How does a binder grip a surface where oily side chains lie among charged ones? This site on a bacterial SET domain-containing protein mixes the two across strands and helices, and covering a charge costs it some of its surrounding water.

The target sequence: MTDDNHRPKVTKKRSSAGLGLFAIEDIKKGQLIIEYTGERISDDEANERGGKYLFIVTDKIVIDGKSRENTARYINHACKPNAEAEHNEENDCIYIRASKNIKAGEEITYHYGKDYFTLMIKPEGCKCNSCLAKVA

The starting nanobody: QVQLQESGGGLVQAGGSLRLSCAASGSIFSLMFAGWYRQAPGKQREFVAISGGDRTEYAGSVKGRFTISRDNAKNTVYLQMNSLEPEDTAVYYCNVSWHITEYWGQGTQVTVSA

In silico complex, binder last:
């Protein structure tokens, strides 16, 4: 049974891919973990501003997640993730939700998207645990 | 919602060329990856080419023959297909995406005859 008002405790720690976000306590499949937060700006303003933490919500709404208060910006990519980013269409928020059970101490990850992977991650070599295990 | 309009498909003989175009609605296009996928009958949809920022990537089977380009002022992505082979016969789909947000075109048929 999940309660979106109960958010699990998480912490930043170093991972194989740099700074990452880790569970402090067990997280159940389907549980809401954290929101991707930041200033909500128009598509035109996002184009003018740029930035590496822009999160496109709709064709007209972009979240600028550059603030360090946006803890979700530390969540790393994994090819076999344990969470998913989701768009809640009722409030146009971006939530990170567990897609399977996550044990305390485990890194929280989601898949950044196949095109992002192909263009931005794969050329540099993916550093997620499943990809590193393949080369080990 | 971003809507995608593909054009430029058709029938061409092996060794020939076609240029596909995909026009996107809305101004968000310049922030997104734009690219092409294809699906032959009875096969899974497969990656062809992708463009984003100053980067491009191609499937190995088309590298050197296909060129992706984009015009952000016109919200349009192009696929120039040269030295076409019968194995390139497929429905070609335009795709724009950013993380979990993606949009697909309806597809345009490309048929390469021997």
């Amino acid at each position: 049974m999940t309660d979106d008002n109960h958010r699990p405790k998480v912490t930043k720690k170093r991972s194989s891919a740099g700074l990452g976000l880790f569970a402090i306590e067990d997280i159940k499949k389907g549980q809401l973990i954290i929101e991707y937060t930041g200033e909500r700006i128009s598509d035109d303003e996002a184009n003018e501003r740029g930035g590496k933490y822009l999160f496109i919500v709709t064709d007209k709404i972009v979240i600028d997640g550059k603030s360090r208060e946006n803890t979700a910006r530390y969540i790393n990519h994994a090819c076999k993730p344990n969470a998913e980013a989701e768009h809640n269409e009722e409030n146009d928020c971006i939530y990170i939700r567990a897609s399977k059970n996550i044990k305390a101490g485990e890194e929280i990850t989601y898949h950044y998207g196949k095109d992002y992977f192909t263009l931005m991650i794969k050329p540099e070599g993916c550093k997620c645990n499943s990809c590193l295990a393949k080369v080990a | 919602q971003v809507q995608l309009q593909e054009s430029g498909g058709g029938l061409v003989q092996a060794g020939g060329s076609l240029r596909l175009s995909c026009a996107a609605s809305g101004s968000i296009f310049s922030l997104m990856f734009a690219g092409w996928y294809r699906q032959a009958p009875g096969k899974q949809r497969e990656f062809v080419a992708i463009s984003g920022g100053d980067r491009t990537e191609y499937a190995g089977s088309v590298k050197g023959r296909f060129t992706i380009s984009r015009d952000n002022a016109k919200n349009t992505v192009y696929l120039q297909m040269n030295s076409l082979e019968p194995e390139d016969t497929a429905v070609y789909y335009c795709n724009v995406s950013w993380h979990i947000t993606e949009y697909w075109g309806q597809g345009t048929q490309v048929t390469v005859s021997a």

All structures and binding outcomes here are computed, not measured. Numbering runs sequentially along each chain. Edited residues are always the binder's, and each variant builds on the reference, the best design so far.

## Positions 100 and 103

In CDR3, Ile100 rests against target Phe55, Ala85 and Glu86, while Tyr103 grazes Thr58 and Asp59. What happens with valine in place of Ile100 and asparagine in place of Tyr103?

Predicted binding is roughly unchanged, so the reference stays. Val100 trades target Glu86 for His87, and Asn103 finds no lasting partner, suggesting the tyrosine contributes little.

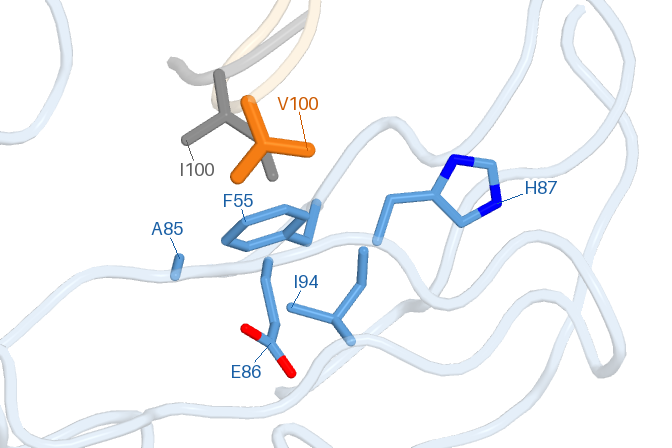
Valine (orange) in place of Ile100 (gray), near target Phe55, Ala85 and His87 (blue). Only one of the repeated predictions is pictured each time, with dashes for its possible hydrogen bonds; the text counts only contacts that most of the models share.

## Position 98

CDR3's Trp98 leans on target Ile56 and hydrogen-bonds to the Leu54 backbone. Does leucine in place of Trp98 at least match the reference?

Yes, it is predicted to surpass it, and becomes the new reference. Leu98 keeps the Ile56 contact without the hydrogen bond, and binder Thr101 now lies against Ile56 too. A smaller side chain may let the loop settle along this strand.

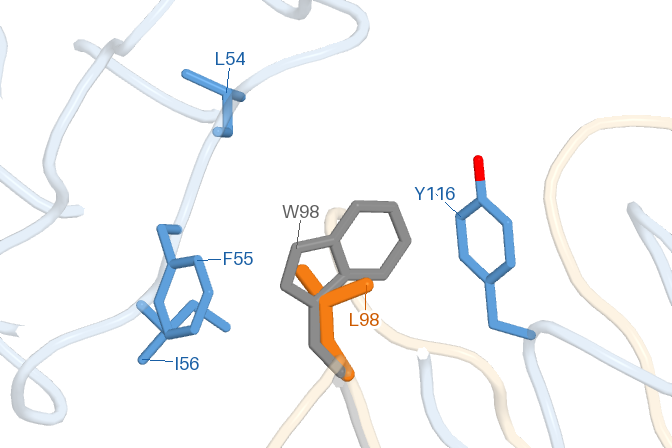
Leucine in place of Trp98, near target Leu54 and Ile56.

## Positions 97 and 100

In CDR3, Ser97 hydrogen-bonds to target Asp115, and Ile100 touches Phe55 and Ala85 through His87. Tyrosine in place of Ser97 with threonine in place of Ile100: keep, cut or indifferent?

Cut; predicted binding is far worse, and no reliable complex emerges. Tyrosine may crowd Asp115, or threonine may be too polar beside Phe55.

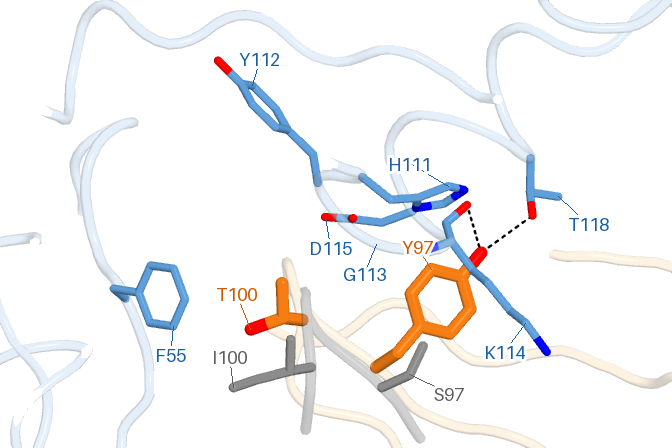
Tyrosine in place of Ser97 and threonine in place of Ile100, near target Phe55 and Asp115.

## Positions 28 and 50

CDR1's Ile28 meets target Asp43, Ile56 and Asp59; CDR2's Ile50 meets Asp115 and Leu119. Do valine in place of Ile28 and phenylalanine in place of Ile50 make a stronger binder or a weaker one?

A far weaker one in the prediction, with its placement uncertain. Valine could leave a gap, or the ring could be too bulky.

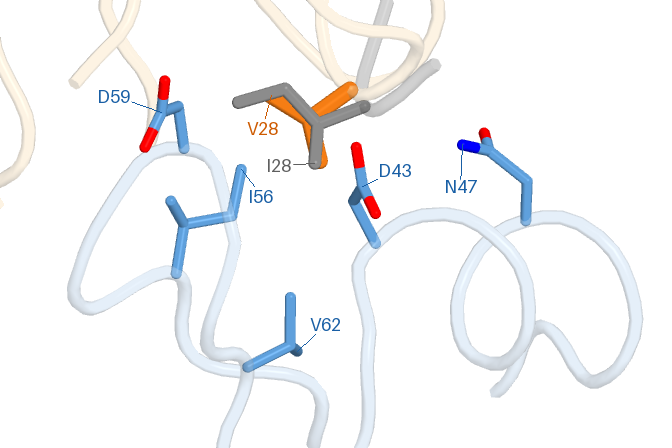
Valine in place of Ile28, near target Asp43, Ile56 and Asp59.

## Positions 30 and 50

CDR1's Ser30 hydrogen-bonds to target Asn47, while Ile50 sits against Asp115 and Leu119. Would glycine in place of Ser30 and phenylalanine in place of Ile50 make binding worse or better?

Much worse, as modelled, again without a dependable complex. The shared phenylalanine is a suspect, but glycine also removes a hydroxyl and may loosen CDR1.

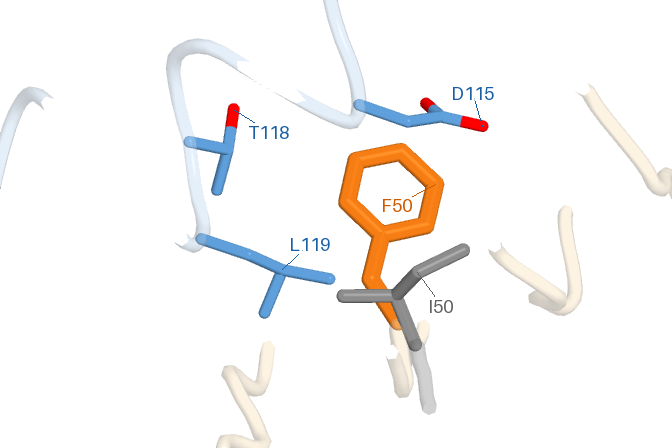
Phenylalanine in place of Ile50, near target Asp115, Thr118 and Leu119.

## Positions 31 and 33

In CDR1, Leu31 touches target Ala46 and Asn47, and Phe33 covers Asp115, Tyr116, Leu119 and Met120. What happens with aspartate in place of Leu31 and tryptophan in place of Phe33?

Predicted binding weakens greatly, and the binder cannot be placed with confidence. A buried charge or an oversized ring could be responsible.

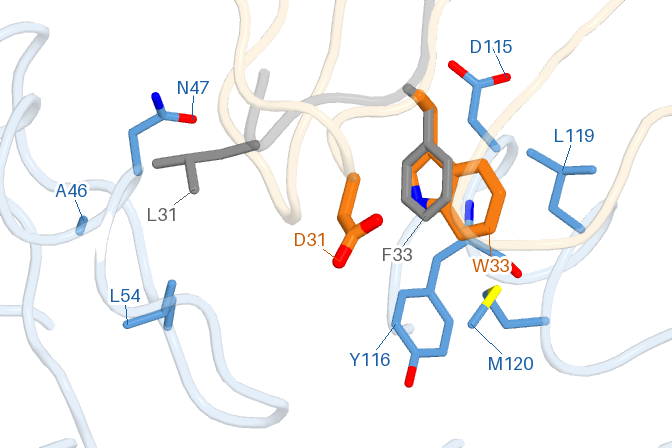
Aspartate in place of Leu31 and tryptophan in place of Phe33, laid onto the earlier design's pose, near target Ala46 and Tyr116.

## Positions 52 and 99

CDR2's Gly52 scarcely reaches target Leu119, and CDR3's His99 lies against Phe55. Is a variant with phenylalanine in place of Gly52 and leucine in place of His99 as good as the reference?

Yes, and better by prediction, so both edits carry forward. Leu99 reaches target Tyr112 as well as Phe55, while Phe52 only brushes Leu119. Leucine plausibly suits those aromatic neighbours, though neither edit is tested alone.

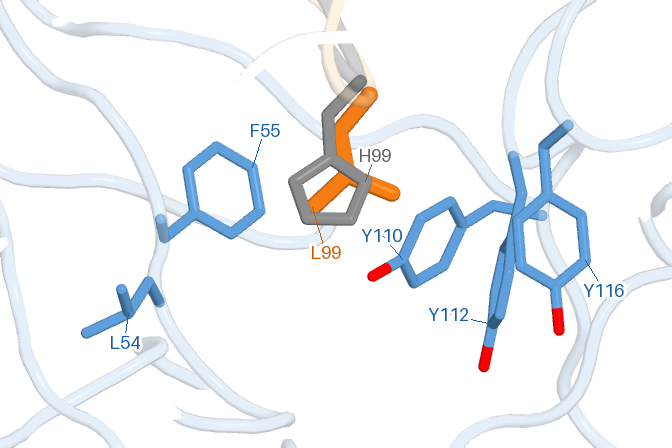
Leucine in place of His99, near target Phe55 and Tyr112.

## Position 98 again

Leu98 rests on target Ile56. What is the call on methionine in place of Leu98: keep, cut or indifferent?

Indifferent; computed binding is flat, and leucine stays. Met98 makes the same contact, so either medium-sized nonpolar side chain seems to serve.

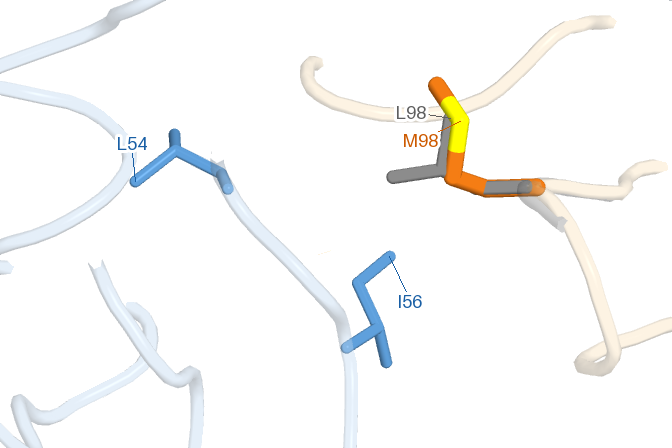
Methionine in place of Leu98, near target Leu54 and Ile56.

## Position 55

CDR2's Arg55 lies along target Leu119 and Met120. Does lysine in place of Arg55 give a stronger binder or a weaker one?

Neither; it is predicted to bind equivalently, and arginine stays. Lys55 keeps both contacts, probably because it offers a similar hydrocarbon stem.

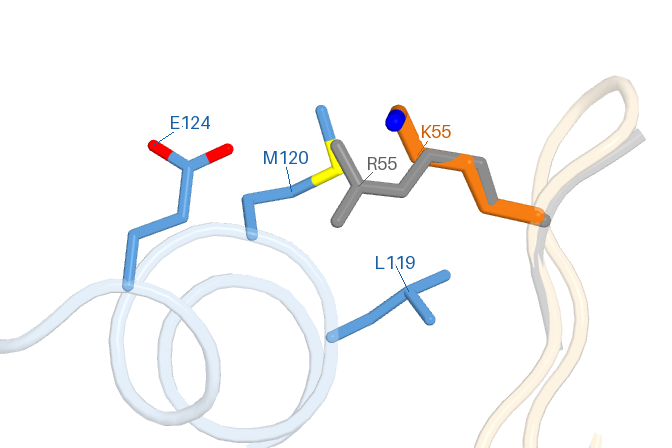
Lysine in place of Arg55, near target Leu119 and Met120.

## Positions 95 and 100

In CDR3, Asn95 skims target Lys114 and Asp115, while Ile100 meets Phe55 and Ala85 through His87. Would aspartate in place of Asn95 and tryptophan in place of Ile100 hurt or help?

They hurt predicted binding badly. Asp95 puts a negative charge near target Asp115, and Trp100 touches Phe55, Ala85 and Tyr110. Repulsion, excess bulk or both may be at work.

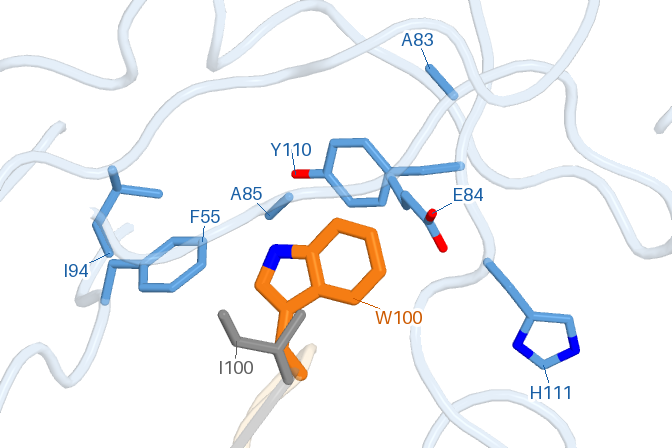
Tryptophan in place of Ile100, near target Phe55, Ala85 and Tyr110.

## Positions 50 and 56

In CDR2, Ile50 contacts target Asp115 and Leu119, and Thr56 grazes Leu119. What happens with phenylalanine in place of Ile50 and serine in place of Thr56?

Predicted binding falls steeply, leaving no trustworthy arrangement. Phe50 has now fared poorly alongside three different edits, which suggests, without isolating it, that the ring crowds this helix.

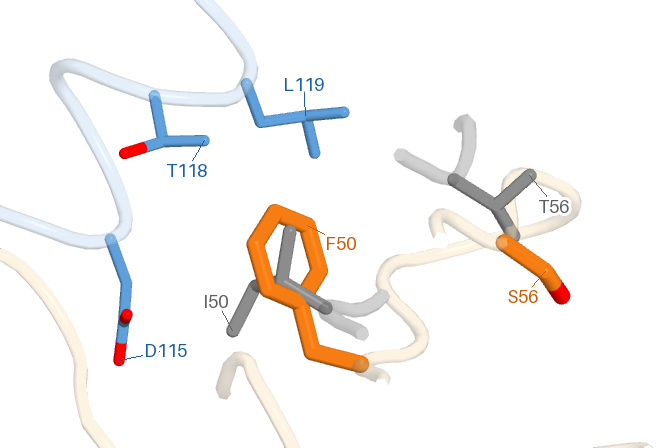
Phenylalanine in place of Ile50 and serine in place of Thr56, near target Asp115 and Leu119.

## Position 102

CDR3's Glu102 forms a salt bridge with target Lys114 but sits near the like-charged Asp115. Does aspartate in place of Glu102 measure up to the reference?

Yes, it matches it in the prediction, and glutamate stays. The shorter Asp102 keeps the bridge and avoids Asp115, so that repulsion appears minor.

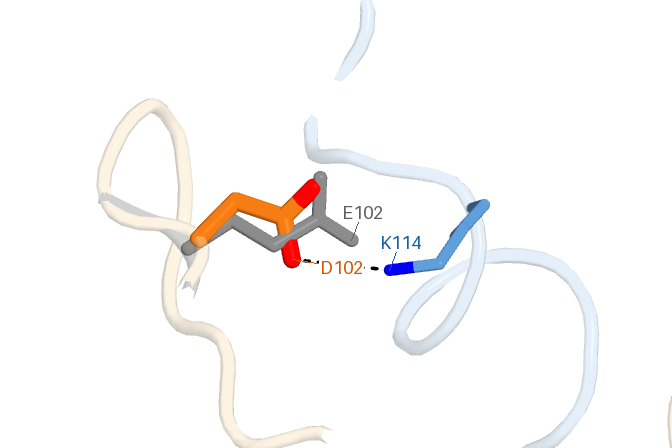
Aspartate in place of Glu102, near target Lys114.

## Position 52

Phe52 only brushes target Leu119. Is tyrosine in place of Phe52 worth keeping, worth cutting or immaterial?

Immaterial; modelled binding is flat, and phenylalanine stays. Tyr52 skims Leu119 and Met120, apparently gaining nothing from its hydroxyl.

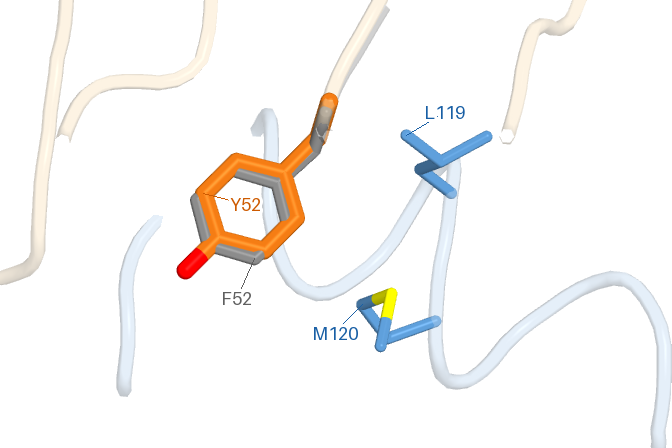
Tyrosine in place of Phe52, near target Leu119 and Met120.

## Positions 31 and 99

Leu31 now touches target Ala46, and Leu99 meets Phe55 and Tyr112. With isoleucine in place of Leu31 and glutamine in place of Leu99, is the binder stronger or weaker?

Neither, by prediction, so the reference holds. Ile31 adds target Leu54, Ile56 and Val62. Gln99 keeps Phe55 and hydrogen-bonds to the Leu54 backbone but loses Tyr112. Gains and losses may cancel.

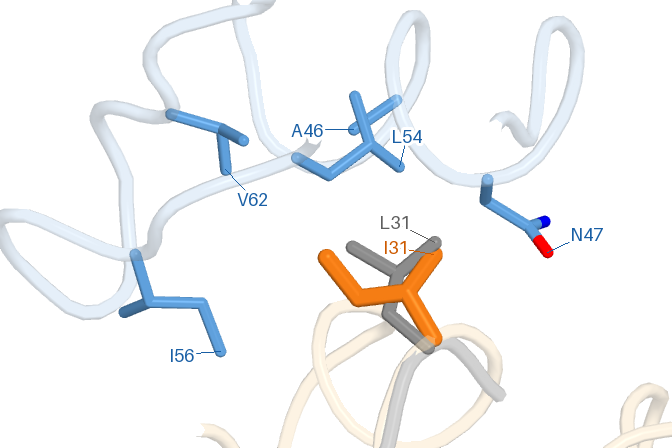
Isoleucine in place of Leu31, near target Ala46, Leu54, Ile56 and Val62.

## Position 50

Ile50 sits against target Asp115 and Leu119. Would arginine in place of Ile50 make binding worse or better?

Far worse, as computed. Arg50 keeps both contacts and adds a salt bridge to Asp115 and a hydrogen bond to Thr118. However, binder framework residues Phe47 and Trp104 lose their hold on target Thr118 and Lys114, respectively. The new polar bonds probably cannot repay the disturbed packing.

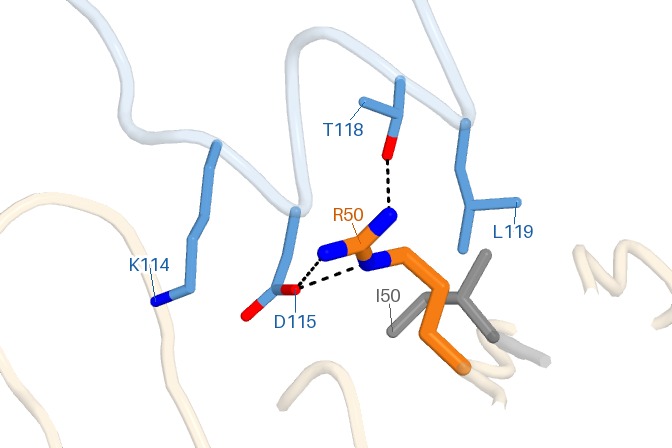
Arginine in place of Ile50, near target Asp115, Thr118 and Leu119.

## Positions 28 and 99

Ile28 touches target Asp43, Ile56 and Asp59, and Leu99 touches Phe55 and Tyr112. What happens with leucine in place of Ile28 and phenylalanine in place of Leu99?

Very little; predicted binding is about the same, and neither edit is adopted. Both positions keep their partners, suggesting some tolerance for different nonpolar shapes.

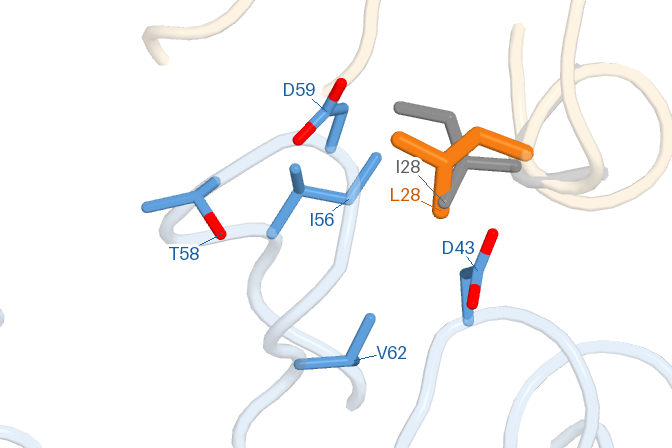
Leucine in place of Ile28, near target Asp43, Ile56 and Asp59.

## Positions 28 and 33

Ile28 meets target Asp43, Ile56 and Asp59, while Phe33 spans Asp115, Tyr116, Leu119 and Met120. Can histidine in place of Ile28 with asparagine in place of Phe33 equal the reference?

No, it is predicted to fall far short. His28 adds hydrogen bonds to target Asp43 and the Thr58 backbone, but Asn33 retains only Asp115. Uncovering the helix's oily face is a plausible cause, though histidine may contribute.

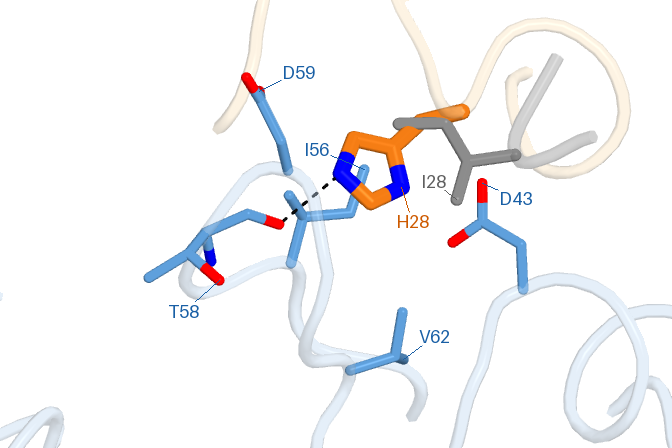
Histidine in place of Ile28, near target Asp43, Thr58 and Asp59.

## Positions 28 and 31

Ile28 rests against target Asp43, Ile56 and Asp59, and Leu31 against Ala46. Leucine in place of Ile28 with phenylalanine in place of Leu31: keep, cut or indifferent?

Keep; predicted binding improves, and both edits carry forward. Leu28 holds the same partners, while Phe31 spans target Ala46, Asn47, Leu54 and Ile56. The ring may fill the space between helix and strand, but the edits are not separated, and the Ile31 variant gains contacts there without improving.

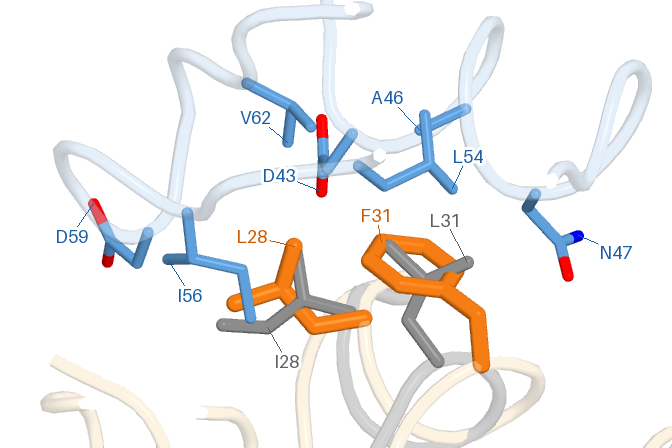
Leucine in place of Ile28 and phenylalanine in place of Leu31, near target Asp43, Ala46, Leu54 and Ile56.

## What the target wants

That variant is the best overall, predicted to bind far better than the starting nanobody. Its edits give it Leu28, Phe31, Phe52, Leu98 and Leu99.

Its sequence: QVQLQESGGGLVQAGGSLRLSCAASGSLFSFMFAGWYRQAPGKQREFVAISFGDRTEYAGSVKGRFTISRDNAKNTVYLQMNSLEPEDTAVYYCNVSLLITEYWGQGTQVTVSA

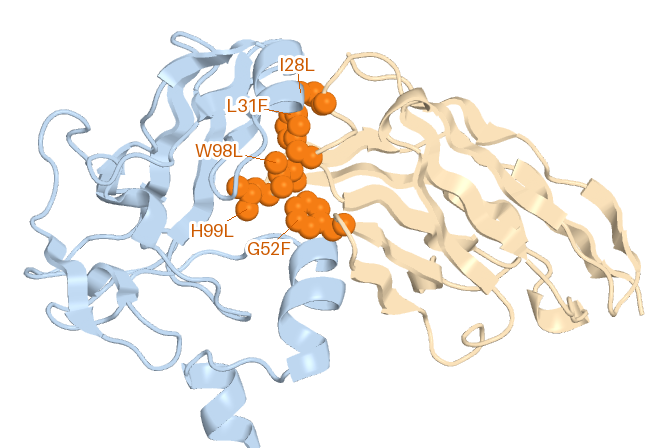
The final complex, with the target pale blue, the binder pale orange and side chains that differ from the start as orange spheres.

The predictions favor nonpolar cover over two target patches. Around the strand from Leu54 to Ile56, they favor binder side chains that are aliphatic at 28 and 100, aromatic at 31, medium-sized and nonpolar at 98, and leucine or similar at the fairly tolerant 99. On the target helix from Lys114 to Met120, they favor keeping binder Phe33 and the compact Ile50, supported by framework Phe47 and Trp104.

The favored designs also retain polar links: binder Ser30 to target Asn47, Tyr37 and Ser97 to target Asp115, and an acid at 102 to target Lys114. Binder positions 52 and 55 accept conservative swaps.

The predictions argue against arginine, and probably phenylalanine, at 50. Paired edits also cast doubt on acids at 31 and 95, large rings at 97 and 100, and replacing Phe33. On this surface, they appear to reward a snug fit above extra hydrogen bonds or salt bridges.